Antibody side chains against a MIP18 family-like domain

How does an antibody grip a surface where oily side chains sit among charged ones? The former favor being covered, while the latter need polar partners to replace the water they lose. That is the problem posed by this site on a MIP18 family-like domain-containing protein from the Asgard group. All structures and binding changes here are computed, and none has been measured in the lab.

The target: MTPEISLSKENVEKAIKEVMHPEITMSLVDLGIATVKEVNNNKVLFEIAIPFPQVPELIINIFKRDLTAAVKKDFPVATIDFTLRIMTEEEQQRFLKSEQENWKGL

The starting antibody Fv: VH: EVQLQQSGTVLARPGASVKMSCKASGYTFTDHNHHWVKQRPGQGLEWIGTIIPKIDATSYNQKFKGKAKLTAVTSASTAYMEVSSLTNEDSAVYYCTRSDHDNDNALDYWGQGTSVTVSS VL: DVLMTQTPLSLPVSLGDQASISCRSSQSLRRWFGSNTLEWYLQKPGQSPKLLIYKVSDRASGVPDRFSGSGSGTDFTLKISRVEAEDLGVYYCFQSLYTLTFGGGTKLEIK

Here is the predicted structure of the unmutated complex.
Amino acid sequence: MTPEISLSKENVEKAIKEVMHPEITMSLVDLGIATVKEVNNNKVLFEIAIPFPQVPELIINIFKRDLTAAVKKDFPVATIDFTLRIMTEEEQQRFLKSEQENWKGL
Amino acid sequence: EVQLQQSGTVLARPGASVKMSCKASGYTFTDHNHHWVKQRPGQGLEWIGTIIPKIDATSYNQKFKGKAKLTAVTSASTAYMEVSSLTNEDSAVYYCTRSDHDNDNALDYWGQGTSVTVSS
Amino acid sequence: DVLMTQTPLSLPVSLGDQASISCRSSQSLRRWFGSNTLEWYLQKPGQSPKLLIYKVSDRASGVPDRFSGSGSGTDFTLKISRVEAEDLGVYYCFQSLYTLTFGGGTKLEIK
Repeated sequence: MTPEISLSKENVEKAIKEVMHPEITMSLVDLGIATVKEVNNNKVLFEIAIPFPQVPELIINIFKRDLTAAVKKDFPVATIDFTLRIMTEEEQQRFLKSEQENWKGL
Repeated sequence: EVQLQQSGTVLARPGASVKMSCKASGYTFTDHNHHWVKQRPGQGLEWIGTIIPKIDATSYNQKFKGKAKLTAVTSASTAYMEVSSLTNEDSAVYYCTRSDHDNDNALDYWGQGTSVTVSS
Repeated sequence: DVLMTQTPLSLPVSLGDQASISCRSSQSLRRWFGSNTLEWYLQKPGQSPKLLIYKVSDRASGVPDRFSGSGSGTDFTLKISRVEAEDLGVYYCFQSLYTLTFGGGTKLEIK
């Protein structure tokens, strides 16, 4: 029997730090899109801050898929949940600057 | 059939507030975002703000922050907008409209508009 | 904010003419596998705006094929191959990338 792996906020943050935006050459964490809200036992709650209400649901689902995969690579028994909100004006301004500087140009 | 039915014409005095409604029918209210758009007589279209019922959130045009307040009653499939501290500049037709909830953001259905006239 | 500049502001035509309306955005609207944020609306006198074109070039339901949209990036065009009386009114381009902005409008009117 393998020992139960205890999640921590630091371990989850490390696992997701390289999860990239599909169109911007920055991680979801560095863009301010993904934040680890809570980690309790084997449960992880992410907050996704949507830059604007017009972000397609397909894109939001890609964020969820990639964050989940990154956590489950190291913590396969983890239960992953999400909450969503719209970015504040300050967060939007930082996001827009980052997008302008790091756009992949798809 | 999709419909957005807006409340009737408002005559108001300067300094007052007006609250107008937009009742949705023919679709699931929480699956769509709802938008308010201002049009002064002889002028163009100007976005005021958006209600996102699925996450109980709002987003505003910076110009209208503190002037307009957007709310919704999901159980009644109704969006509301309150415009406060009315001046002549607030005399306009106000439209509600919805965006498609898929991968496009087209404003595919519009209400008939609510005319607001502010006079002393 | 993304600024939307329409030209011309007024477009006088004779019925049967071809009409062309230009819309330019202050930054590229291309996102996720191409552009999906540029629409055109027609507002006839006394009416609410009506969706004509979405995703740059797709006609909305019931819109005649004499209407065509084109463009990419920052430059977009609406063409009407043969103007009919029912086409008269004000045309608006629209983007929803970050905030929602309409162009200033182009009034299509009889010479």

Antibody residues are marked HC (heavy chain) or LC (light chain), and unmarked residues belong to the target. Numbering runs sequentially along each chain rather than following an antibody scheme. Each design makes its swaps on the running best, initially the starting Fv.

1. Is the LC L100P design expected to bind better than the running best? Prediction: No, it is a far poorer binder. LC L100, in the CDR-L3 loop, rests against the target's Q54, and with proline there is no reliable binding pose. Proline restricts the backbone and lacks leucine's reach, so it may both distort the loop and give up that contact.

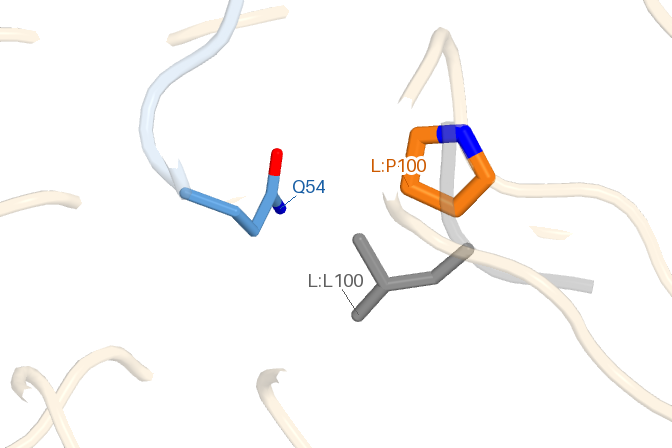
LC L100P beside target Q54, with the old side chain gray, the new one orange and target residues blue. Only one of the repeated predictions is pictured each time, with dashes for its possible hydrogen bonds; the text follows the consensus of the predictions, so the two can differ.

2. Is predicted binding preserved, improved or reduced following LC Y98V? Prediction: Greatly reduced. This CDR-L3 tyrosine lies against F52, L96 and E99 and hydrogen bonds to E99. The valine design cannot be placed with confidence. A short, branched side chain probably cannot span that patch, and it has no hydroxyl to offer the glutamate.

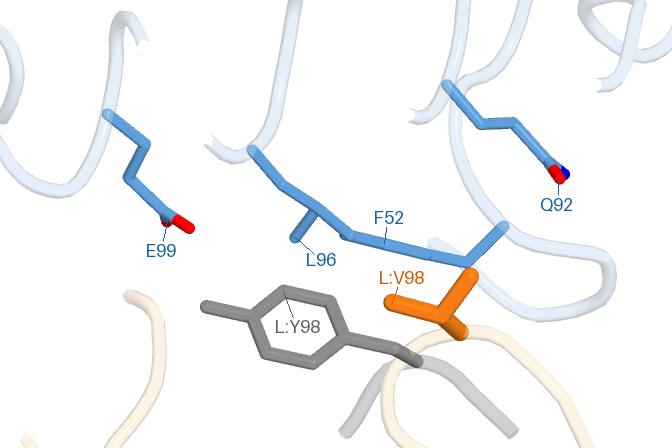
LC Y98V with target F52, Q92, L96 and E99.

3. Do HC S99T and HC N105Y together weaken modelled binding? Prediction: Yes, this is a weaker binder. Both sit in CDR-H3, where HC S99 has no consistent target contact, while HC N105 touches Q54 and hydrogen bonds to its backbone. The new pose is uncertain. A bulky tyrosine may not fit where the small amide does, but the two swaps cannot be judged separately.

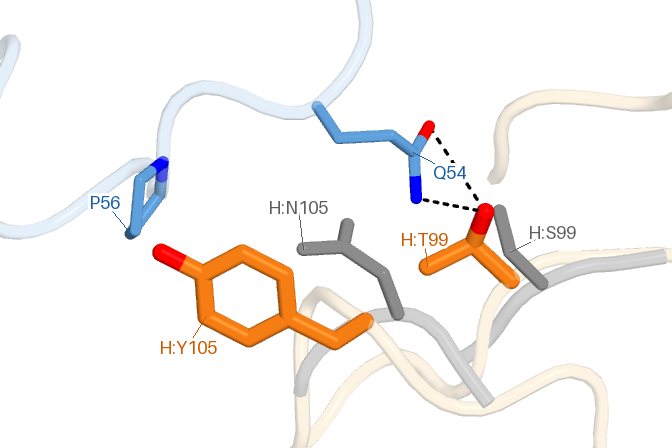
HC S99T and HC N105Y with target Q54 and P56.

4. Are HC A57G and LC Y98T predicted to make the antibody stickier? Prediction: No, likely less sticky. HC A57, in CDR-H2, only grazes I86, whereas LC Y98 covers F52 and L96 and bonds to E99. No dependable pose emerges after the swaps. Losing the ring is a plausible cause, as in design 2, although the drop is smaller here and glycine's part is unknown.

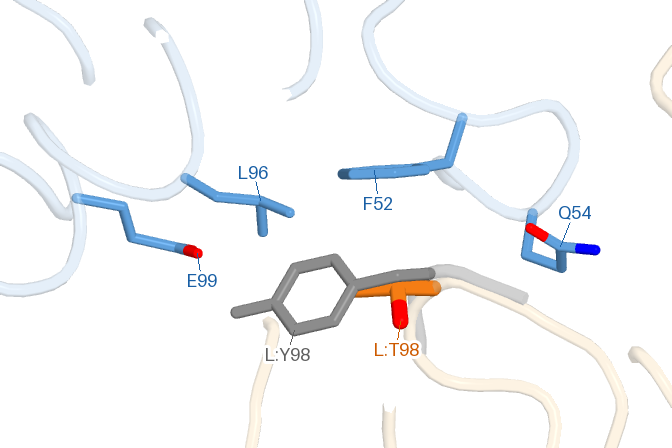
LC Y98T with target F52, Q54, L96 and E99.

5. Is the LC W32V version a better predicted binder than the running best? Prediction: No, it is much poorer. The CDR-L1 tryptophan leans on P22 and E23, and its backbone hydrogen bonds to E23. With valine, the antibody's placement is unresolved. Valine could in principle make the same backbone bond, which suggests that the broad ring matters, as contact surface or as support for the loop.

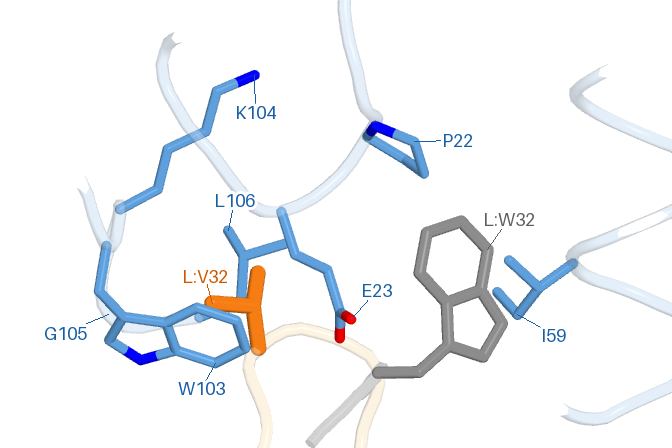
LC W32V, overlaid on the earlier design's pose, with target residues including P22, E23, I59 and W103.

6. Does LC R31Y preserve, improve or reduce computed binding? Prediction: It reduces it. LC R31, in CDR-L1, forms a salt bridge with E99 and lies against W103. The tyrosine design yields no trustworthy pose. Its ring could suit a neighboring tryptophan, but it carries no positive charge, so the missing salt bridge is a reasonable explanation.

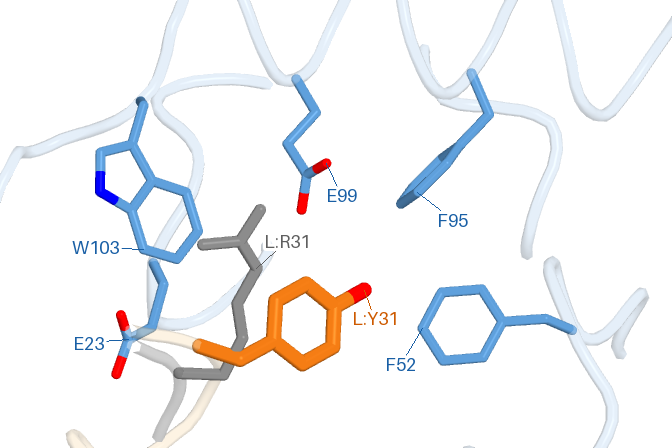
LC R31Y with target residues including F52, E99 and W103.

7. Would HC I55Y with HC H101R make a weaker predicted binder? Prediction: Not weaker; far stronger, in fact. In CDR-H2, HC I55 lies along the strand residues L84, R85 and I86. Tyrosine keeps the L84 contact and adds hydrogen bonds to E57 and K64. In CDR-H3, HC H101 merely brushes E57, whereas arginine presses against it, forming a salt bridge and a backbone-to-backbone hydrogen bond. Elsewhere, HC N33 gains a hydrogen bond to the P53 backbone, HC T50 meets P53 and HC A57 settles on I86, while HC K65 loses its salt bridge with E89 and LC R31 leaves W103. Giving E57 polar partners probably helps, though neither swap can take the credit alone. Both carry forward in the new running best.

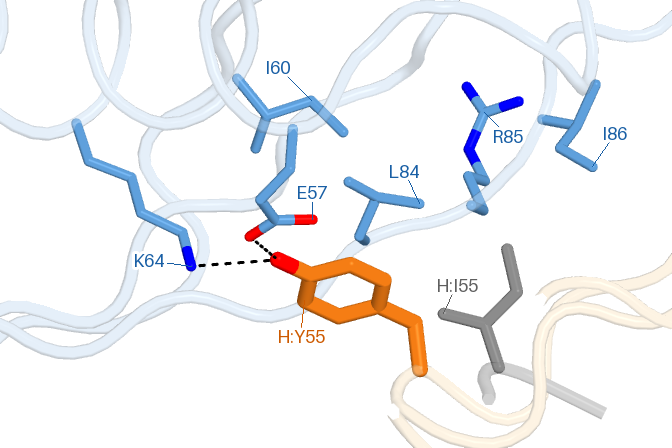
HC I55Y with target E57, I60, K64, L84, R85 and I86.

8. Should we expect a stickier antibody from HC N33K plus HC D102G? Prediction: No, likely far less sticky. HC N33, in CDR-H1, hydrogen bonds to Q54 and the P53 backbone, while HC D102, in CDR-H3, just skims P56. The pair of swaps leaves no convincing pose. Lysine may be too long for asparagine's niche, or glycine may loosen CDR-H3, or both.

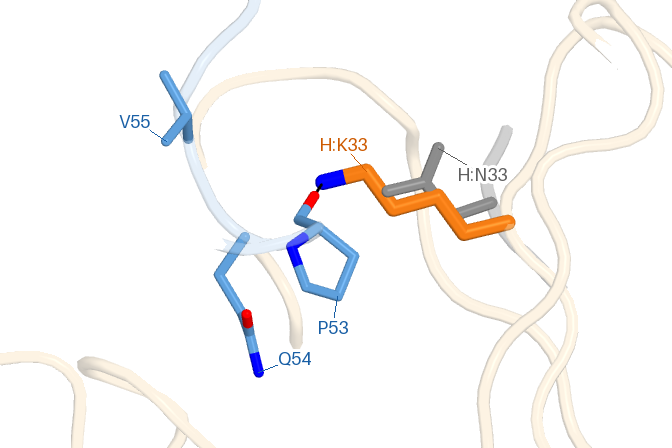
HC N33K with target P53, Q54 and V55.

9. Does LC G34N beat the running best in modelled binding? Prediction: No, they are on par. Neither glycine nor asparagine makes lasting contact with the target from this CDR-L1 position, which seems to have room for a side chain without rewarding this one. The running best keeps its glycine.

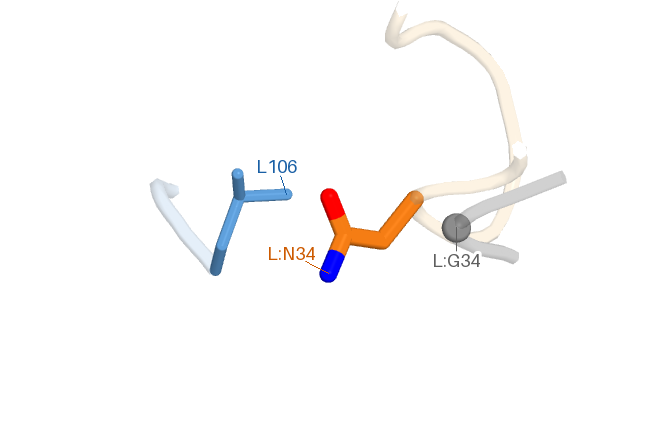
LC G34N with target L106.

10. Is expected binding preserved, improved or reduced after LC T99A? Prediction: Improved. Threonine and alanine both make only glancing contact with F52 from CDR-L3, so local contacts do not explain the gain. Over in CDR-L1, LC R31 regains W103, and LC W32 trades H21 for P56. The smaller side chain may let nearby loops settle differently. This swap joins the running best.

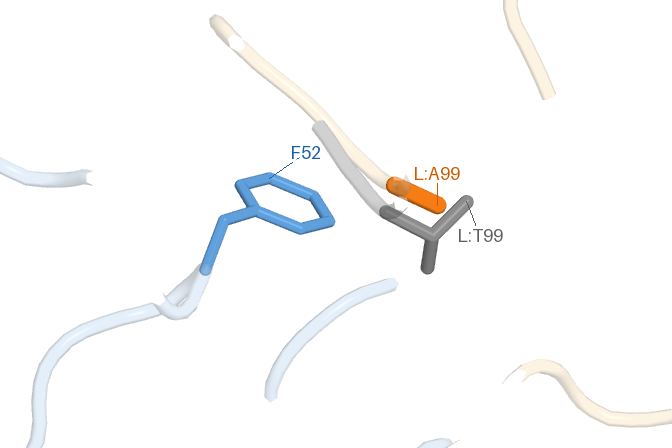
LC T99A with target F52.

11. Is HC D102N predicted to weaken the binder? Prediction: Not weaker, just equivalent. Aspartate and asparagine alike hardly reach E57 from CDR-H3. Removing a negative charge near a glutamate might seem helpful, but the contact is apparently too marginal to matter. The swap is not kept.

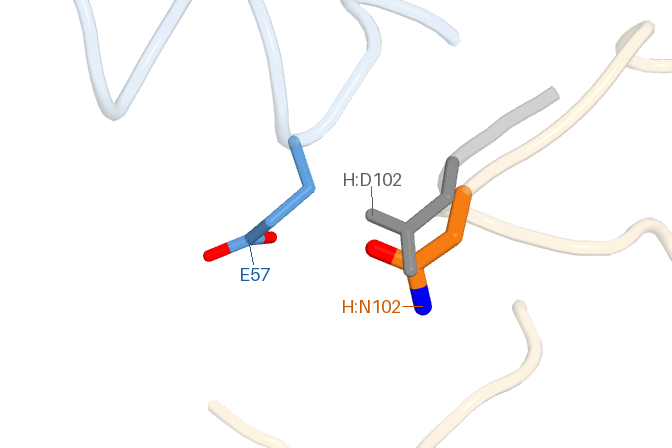
HC D102N with target E57.

12. Is LC T37S expected to make the antibody stickier toward the target? Prediction: No, likely unchanged. Neither residue steadily touches the target from this CDR-L1 position. Elsewhere, LC W32 gains contact with H21 and E23 and a hydrogen bond to E99, while Q54 loses its hydrogen bonds with HC N33 and HC S99 and its contact with HC H35. These shifts may cancel out. The running best stands.

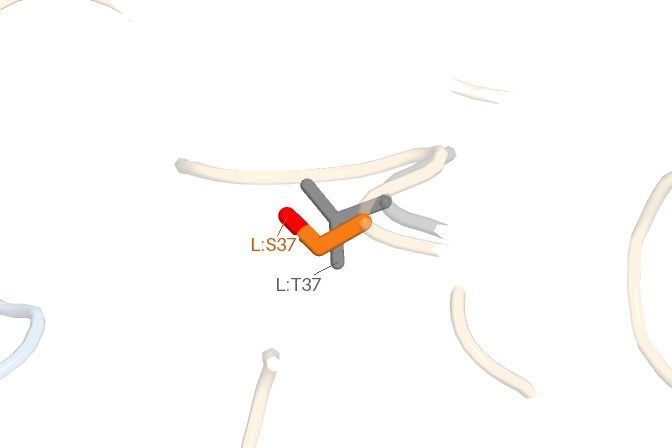
LC T37S, with the old binder overlaid on the new pose and no target residue near enough to draw.

13. Is the design with HC Y55F and LC S96T a better predicted binder than the running best? Prediction: No, it is poorer. Phenylalanine sits against I50, L84 and R85 but lacks tyrosine's hydrogen bonds to E57 and K64. In CDR-L3, LC S96 and its replacement both touch Q54. Meanwhile LC L100 picks up Q54, and LC W32 loses P56. The missing hydroxyl is the likeliest cause, though the threonine may contribute.

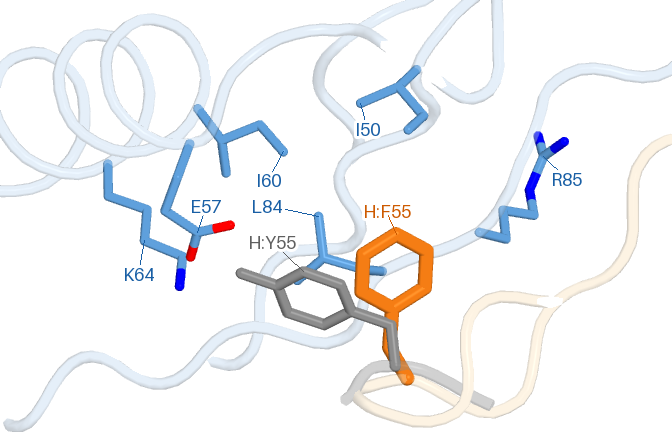
HC Y55F with target I50, E57, I60, K64, L84 and R85.

14. Does modelled binding hold, rise or fall with LC Y98S? Prediction: It falls sharply. Serine still touches F52, but loses tyrosine's contact with L96 and hydrogen bond to E99. Farther off, HC Q62 no longer rests on E89, LC R31 leaves W103, and LC W32 loses its backbone bond to E23 while gaining contact with H21. A hydroxyl alone seems insufficient without the ring that carries it across the patch.

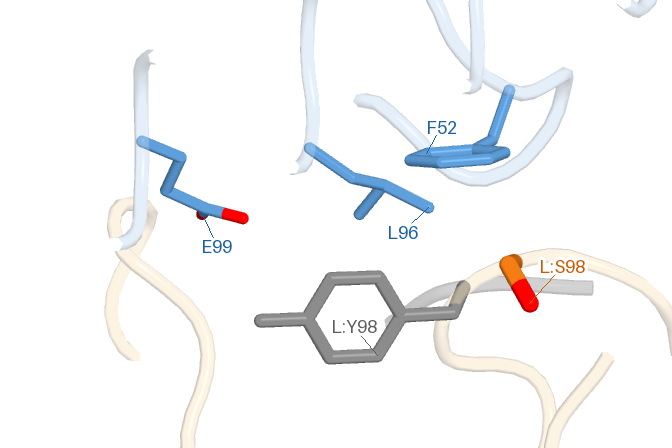
LC Y98S with target F52, L96 and E99.

15. Are HC D102N and LC F33L together expected to weaken binding? Prediction: No weaker, just about equal. The CDR-H3 residue again only brushes E57, before and after. In CDR-L1, LC F33 contacts P22 and I62, while leucine finds L58 and I59, and both keep a backbone hydrogen bond to E23. One set of oily contacts appears to stand in for another. Neither swap is kept.

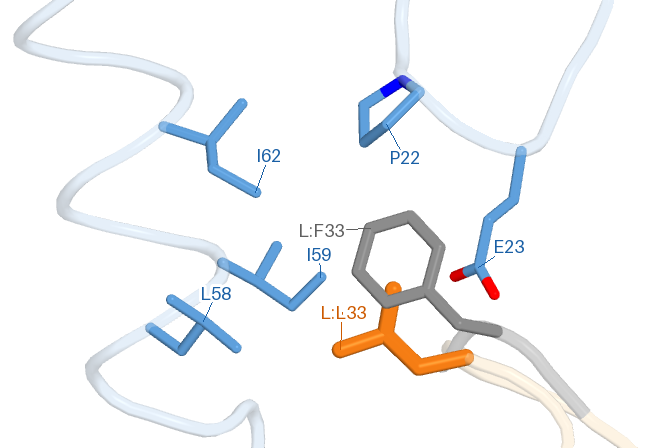
LC F33L with target P22, E23, L58, I59 and I62.

The best overall is design 10, which carries HC I55Y, HC H101R and LC T99A. It has a confidently modelled interface and is predicted to bind far better than the start.

Its sequence: VH: EVQLQQSGTVLARPGASVKMSCKASGYTFTDHNHHWVKQRPGQGLEWIGTIIPKYDATSYNQKFKGKAKLTAVTSASTAYMEVSSLTNEDSAVYYCTRSDRDNDNALDYWGQGTSVTVSS VL: DVLMTQTPLSLPVSLGDQASISCRSSQSLRRWFGSNTLEWYLQKPGQSPKLLIYKVSDRASGVPDRFSGSGSGTDFTLKISRVEAEDLGVYYCFQSLYALTFGGGTKLEIK

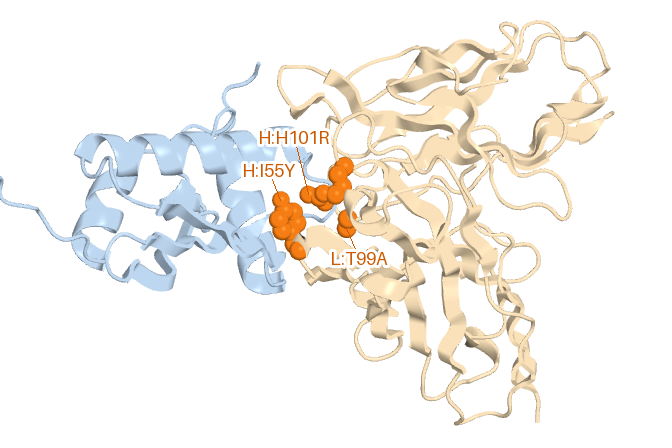
The final complex, with the target pale blue, the binder pale orange and side chains that differ from the start as orange spheres.

So what does this target want? The predictions favor side chains that combine nonpolar surface with a well-placed polar tip. On the heavy chain, that means tyrosine at HC 55, reaching E57 and K64, together with arginine at HC 101, pairing with E57. On the light chain, it means tyrosine at LC 98, covering F52 and L96 while bonding to E99, and arginine at LC 31, pairing with that same glutamate. They also favor a large ring at LC 32, leucine over proline at LC 100 and a small alanine at LC 99. The loop bearing P53 and Q54 is met by compact asparagines at HC 33 and HC 105.

The predictions argue against shrinking LC Y98 or LC W32, or trading LC R31 for a neutral ring. Less certainly, because those swaps come in pairs, they discourage removing the hydroxyl of HC Y55 or enlarging the two asparagines. Modest swaps at LC 33, LC 34, LC 37 and HC 102 appear tolerated, but bring no predicted gain.